The binder covers a mixed surface on an animal peptidyl-tRNA hydrolase, where helices, loops and a strand present charged side chains alongside nonpolar ones. The binder is a 94-residue helical miniprotein that meets this surface with its third and fourth helices and the loop preceding the third. Every structure and change in binding described here is a computer prediction rather than an experimental observation.

Target sequence: MIFVVNMDLKMGVGKVAAQVGHATLGTYEKALEYPDGEEAVLLWEHYGARKIVVKGKDTEQLVELQKKARSIGLWTCLIQDAGHTQVKPGSRTVLGVFGEVSEVDQVTSGLKLL

Starting binder sequence: GREEVRRLAERLAEENREALLSSREARRRFIEEIIVRAAAEEVSGEDARGIISNIAVELFSDAERRQEFYEMFRRLLLEFVAREEAEEEAAARR

Modelled complex:
Amino acid sequence: MIFVVNMDLKMGVGKVAAQVGHATLGTYEKALEYPDGEEAVLLWEHYGARKIVVKGKDTEQLVELQKKARSIGLWTCLIQDAGHTQVKPGSRTVLGVFGEVSEVDQVTSGLKLL
Amino acid sequence: GREEVRRLAERLAEENREALLSSREARRRFIEEIIVRAAAEEVSGEDARGIISNIAVELFSDAERRQEFYEMFRRLLLEFVAREEAEEEAAARR
Repeated sequence: MIFVVNMDLKMGVGKVAAQVGHATLGTYEKALEYPDGEEAVLLWEHYGARKIVVKGKDTEQLVELQKKARSIGLWTCLIQDAGHTQVKPGSRTVLGVFGEVSEVDQVTSGLKLL
Repeated sequence: GREEVRRLAERLAEENREALLSSREARRRFIEEIIVRAAAEEVSGEDARGIISNIAVELFSDAERRQEFYEMFRRLLLEFVAREEAEEEAAARR
């Protein structure tokens, strides 16, 4: 499971950690909506539920990456923090992406580790 | 939209059950039709995957056959999206 963090928001470490937590649950739940997603989640959990966190540029990039991921059949969750914190309303904080490694790499290739 | 594609997929699967169980070519043609119809109805690849996944559970009792069907879907979807991107890029250069 890969997480793209919106670096433009200048979120502190604790905020990033919480937002990745939300993205984990949201992406996990999206995958569980369908039988092949349920099978994929069981395998992912069995092998240690690996999570990779990468840097994204801004809200626009996260939206574009989600559209690409969805177009090739990947499960996603795009987290929005609607003014409960110091983040501007309508901002997208973290994108979660789940699926086959080679397919996820097509979406997130070139993004650096956080 | 999605409901229309789902109903079409279920009808085609019911009408072609024997062919889908016995013919790889029938499975390929079925999956391709659903992908094309999903695109025409502006249904995402993710939602089309969900429709295909639910049909696979009803068609195939064993996990190996379901996994083969899912892999065929993913391959054909990637091929479709690549063709769509090539067409969009060509149009943008005009």

Each mutant is made from, and compared with, the working design, which is the best so far. Substitutions always refer to the binder.

## L77E

Problem: What does L77E do in helix 4?

Solution: Predicted affinity decreases sharply. L77 rests against target I72, and with glutamate the complex cannot be modelled reliably. Pressing a charge against a hydrocarbon side chain is probably costly. The starting design stays.

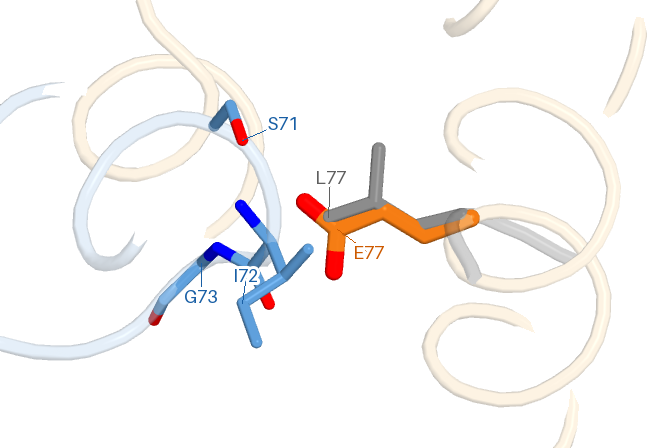
L77E overlaid on the earlier pose near target S71, I72 and G73, with the old side chain gray, the new one orange and the target blue. Here and below, any dashes link polar atoms that lie close in one sampled model; some don't hold up in repeat predictions, and the text doesn't count them.

## L78T

Problem: How does the neighboring substitution L78T fare?

Solution: It is predicted to be tolerated, without a gain, and is not kept. Leucine packs against target I72 and E103, whereas the shorter threonine only grazes I72 and Q106. This packing appears to be dispensable.

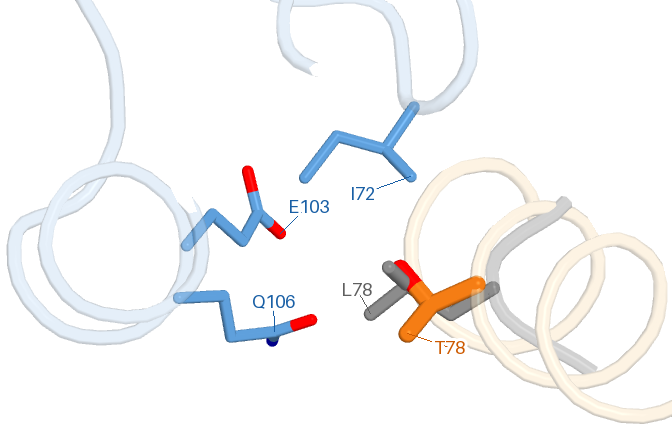
L78T beside target I72, E103 and Q106.

## S53L and V81L

Problem: What follows from S53L in helix 3 with V81L in helix 4?

Solution: The mutant ranks far worse and is dropped. S53 hydrogen-bonds to the side chain and backbone of target D36, and V81 touches target I72. The mutant has no dependable pose. Leucine lacks serine's hydroxyl and could crowd either site, so either substitution may be responsible.

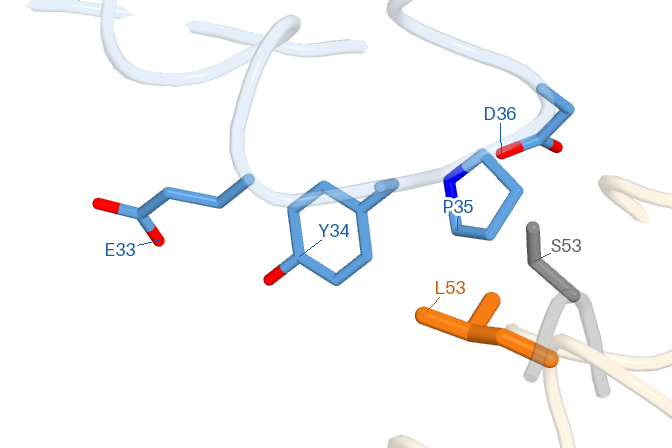
S53L beside target E33, Y34, P35 and D36.

## R49L and Q67R

Problem: Does R49L in helix 3, paired with Q67R in helix 4, change the prediction?

Solution: The pair is predicted to be severely damaging and is discarded. R49 forms a salt bridge with target D36, hydrogen-bonds to the G73 backbone and lies against W75, while Q67 hydrogen-bonds to target E39. No convincing pose emerges. Leucine cannot supply arginine's polar bonds, a plausible but unisolated cause.

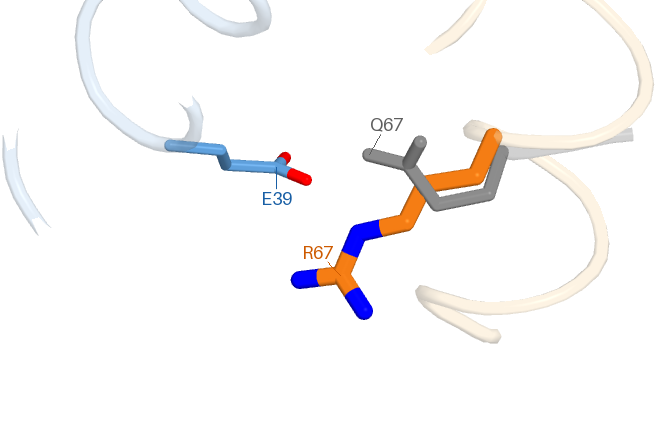
Q67R overlaid on the earlier pose near target E39.

## R49F and Y70F

Problem: What happens with the two phenylalanines of R49F and Y70F?

Solution: The modelled interaction gets much weaker, and neither is kept. Binder Y70 normally leans on target D36, the partner of R49, but this mutant's placement is uncertain. Removing both a positive charge and a hydroxyl may leave that aspartate poorly accommodated.

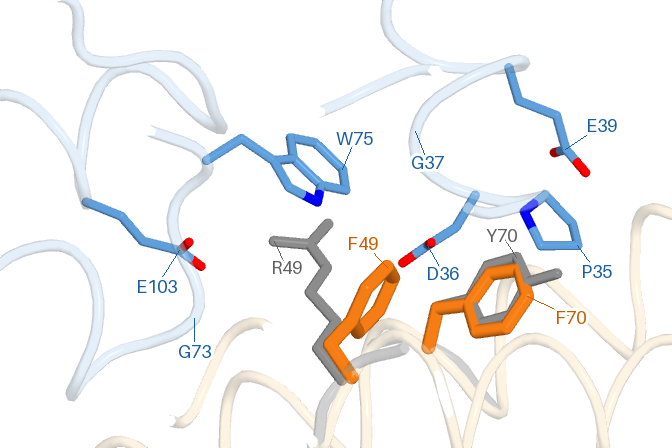
R49F and Y70F overlaid on the earlier pose near target P35, D36, G37, E39, G73, W75 and E103.

## E58A

Problem: What is the effect of E58A in helix 3?

Solution: It is predicted to be advantageous and joins the working design. Neither side chain contacts the target consistently, although binder R2 gains a hydrogen bond to target Y34. Alanine may stabilize the helix, but the contacts give no direct explanation.

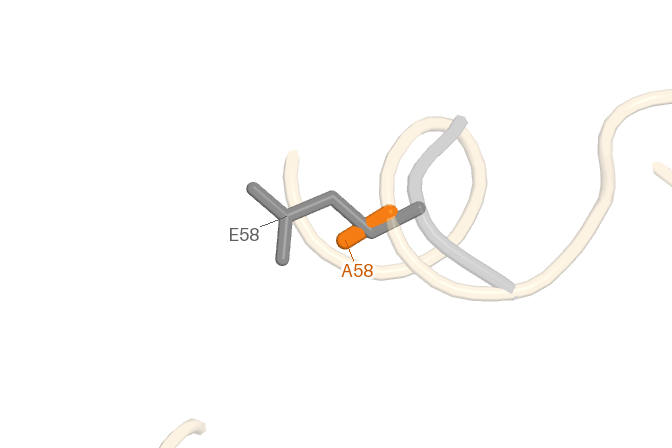
E58A, with no target residue close enough to draw.

## S44D and E46L

Problem: How do S44D in the loop and E46L early in helix 3 rank?

Solution: Far better, and both are carried forward. D44 replaces serine's hydrogen bond to target R70 with a salt bridge. L46 gives up glutamate's salt bridges to target K30 and R70, keeps the backbone bond to R70, and extends its packing to Y34 and L74 alongside G73 and W75. Binder S53 also gains contact with target P35, while R2 loses its bond.

The pair seems to divide the work, with aspartate meeting the charge and leucine covering nonpolar surface. Neither can be credited alone.

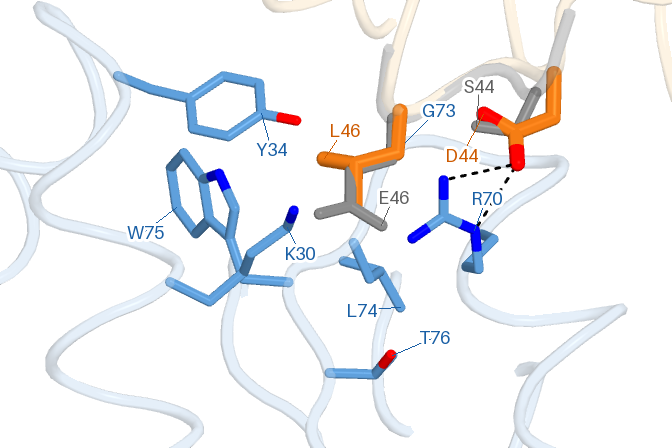
S44D and E46L beside target K30, Y34, R70, G73, L74, W75 and T76.

## N54R

Problem: What does N54R do in helix 3?

Solution: Predicted affinity is essentially unchanged, so N54 stays. Asparagine just brushes target P35, while arginine packs against it and hydrogen-bonds to the E33 backbone. The cost of ordering a long, flexible side chain may offset these contacts.

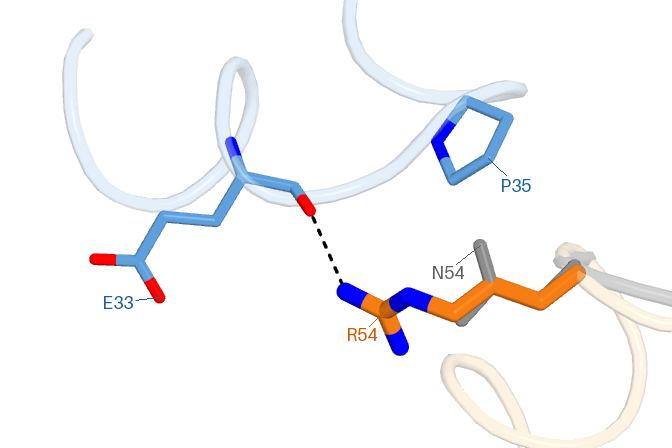
N54R beside target E33 and P35.

## D44Y and L46R

Problem: What comes of D44Y together with L46R?

Solution: Predicted affinity decreases steeply, and the working design stands. Tyrosine cannot reproduce the D44 salt bridge to target R70, and arginine replaces the leucine on target Y34, L74 and W75. No reliable pose is found. Repulsion from target K30 and R70 could contribute.

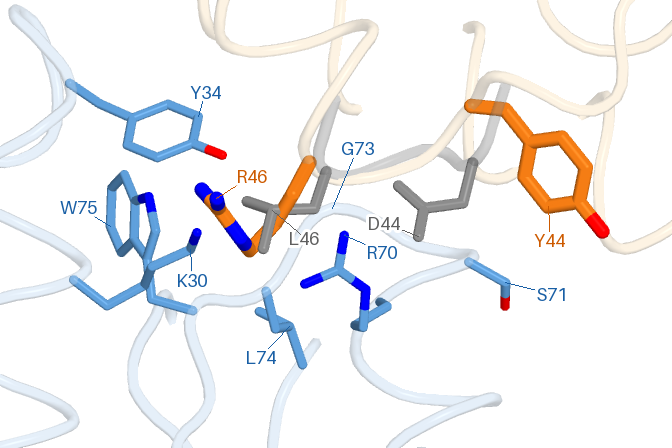
D44Y and L46R overlaid on the earlier pose near target K30, Y34, R70, S71, G73, L74 and W75.

## Q67K and R74H

Problem: How does helix 4 respond to Q67K with R74H?

Solution: This mutant ranks much worse and is set aside. K67 fails to keep glutamine's bond to target E39. H74 hydrogen-bonds to target E103 and packs against it, but arginine's salt bridge is gone, as is the S53 bond to the target D36 side chain. Histidine, shorter and mostly neutral, may be a poorer partner for glutamate.

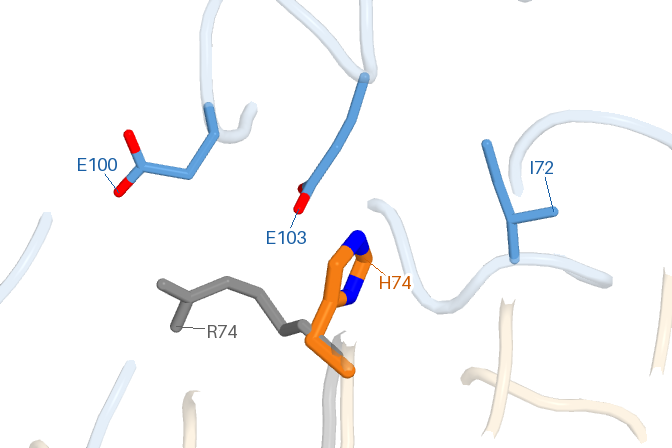
R74H beside target I72, E100 and E103.

## Q67R

Problem: What does Q67R do by itself?

Solution: It is predicted to be tolerated, with no advantage, and is not adopted. The hydrogen bond to target E39 becomes a salt bridge. This points to R49L as the trouble in the earlier pair, although the working design has since changed.

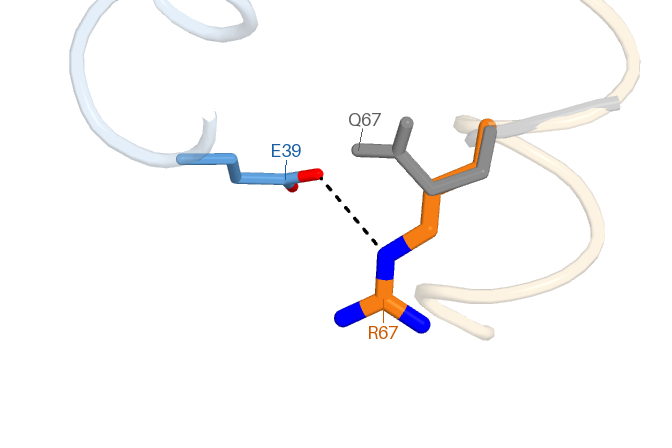
Q67R beside target E39.

## R65E and Y70N

Problem: What results from R65E and Y70N, both in helix 4?

Solution: The modelled interaction gets stronger, and both enter the working design. Position 65 has no lasting target contact before or after. N70 packs against target D36 as tyrosine did, and binder Q67 loses its bond to target E39. A small polar residue may suit the aspartate, but the contacts neither explain the gain nor assign it.

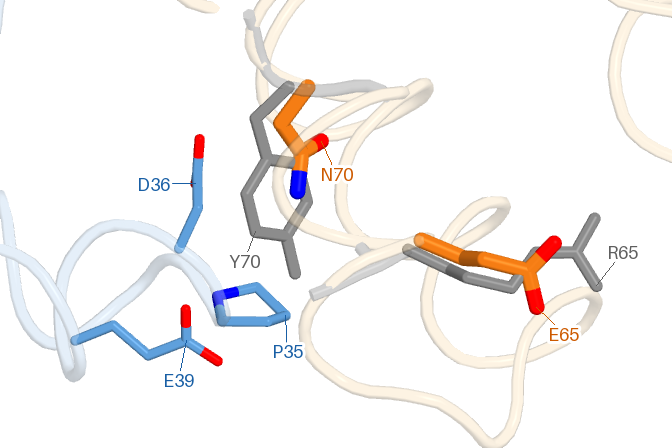
R65E and Y70N with target P35, D36 and E39.

## N70F and R74F

Problem: How do N70F and R74F fare together?

Solution: They are predicted to be highly damaging and are dropped. F70 still touches target D36. F74 merely packs against target E103, losing the salt bridge, and binder L78 loses contact with that glutamate. Nonpolar rings probably make poor partners for these acids.

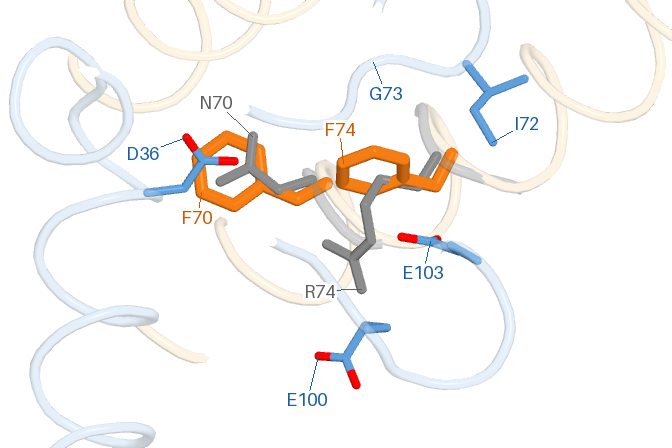
N70F and R74F beside target D36, I72, G73, E100 and E103.

## R49Q and V57R

Problem: What happens when helix 3 carries R49Q and V57R?

Solution: Predicted affinity decreases greatly, so neither is retained. Q49 keeps the bond to the target G73 backbone but offers D36 only a hydrogen bond in place of a salt bridge. R57 stays against target P35 and adds a salt bridge to E38, while binder R66 gains one to E39. However, binder D44 and G45 lose their hold on target R70, suggesting a shift that the new charge pairs cannot repay.

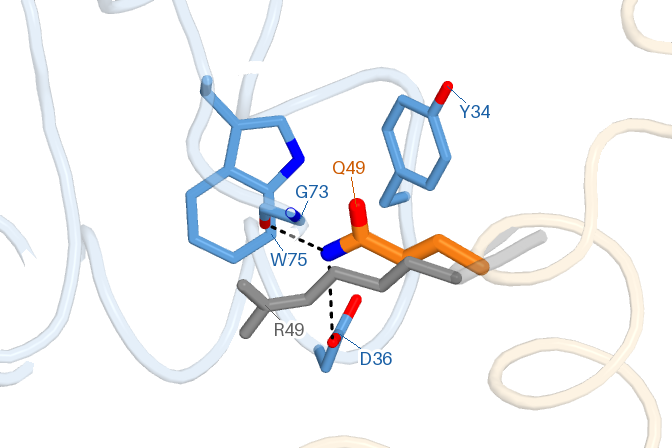
R49Q beside target Y34, D36, G73 and W75.

## G45Q and R66I

Problem: What is the outcome of G45Q in helix 3 with R66I in helix 4?

Solution: The modelled interaction gets far weaker, and the mutant is discarded. The G45 backbone bond to target R70 disappears, with glutamine only skimming R70, S71 and G73. Binder L46 also loses its backbone bonds to target Y34 and R70. I66 gives up just a faint contact with target E39, so the likelier cause is a side chain obstructing glycine's close approach.

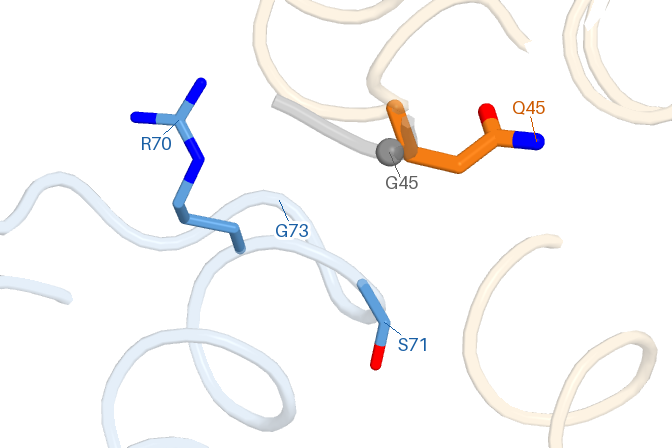
G45Q beside target R70, S71 and G73.

## R2L and A90R

Problem: Do R2L and A90R, near the binder's ends, make a difference?

Solution: The mutant ranks about level and is not kept. Neither position holds a steady target contact before or after, which fits the neutral result.

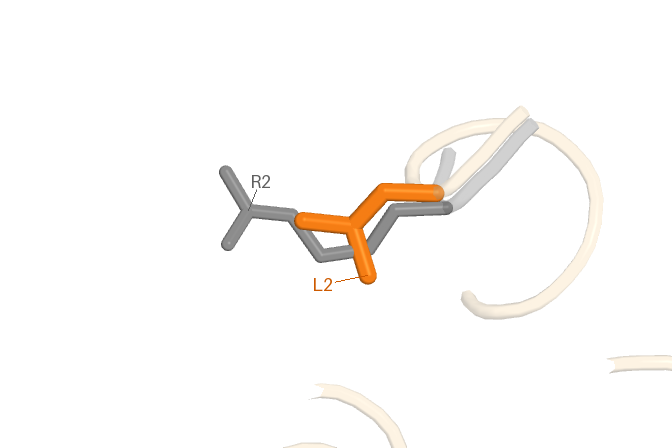
R2L, with no target residue close enough to draw.

## L77F

Problem: What does L77F do in helix 4?

Solution: It is predicted to be strongly damaging, so leucine stays. Phenylalanine still packs against target I72, but binder V81 loses that contact, and both L46 and R49 lose contacts with target Y34. The larger ring may prop the interface apart. Taken with L77E, this suggests that both shape and nonpolar character matter here.

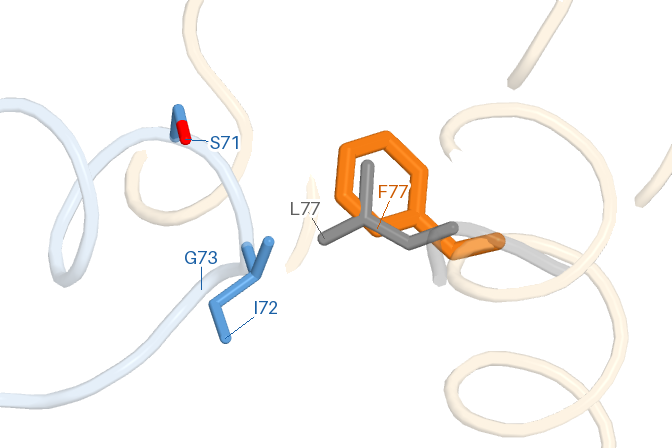
L77F beside target S71, I72 and G73.

## What this target wants

The best design carries S44D, E46L, E58A, R65E and Y70N. It ranks far better than the start, and its interface is predicted with confidence.

Final binder sequence: GREEVRRLAERLAEENREALLSSREARRRFIEEIIVRAAAEEVDGLDARGIISNIAVALFSDAEERQEFNEMFRRLLLEFVAREEAEEEAAARR

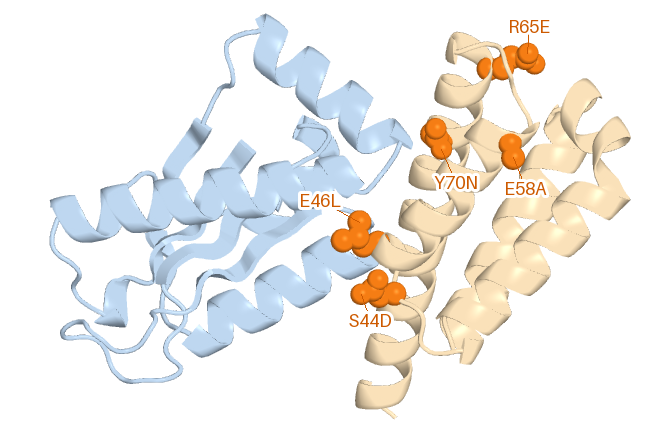
The final complex, with the target pale blue, the binder pale orange and side chains that differ from the start as orange spheres.

The predictions favor surrounding target R70 with binder D44 and D47, while G45 and L46 bond to its backbone. Position 45 appears to need glycine's small size, and leucine at 46 suits the patch formed by target Y34, L74 and W75.

The target's acids seem to prefer charged or polar partners: binder R49, S53 and N70 at D36, and binder R74 at E103. Target I72 favors leucine at 77, supported by V81, while position 78 tolerates threonine. Binder V57 covers target P35, and E85 pairs with target K68, though E85 is untested.

The predictions argue against glutamate or phenylalanine at 77. With less certainty, since the evidence comes from paired substitutions, they also argue against replacing R49 or R74, enlarging G45 or S53, or putting a positive charge at 46. Added polar contacts from 54 or 67 bring no predicted gain.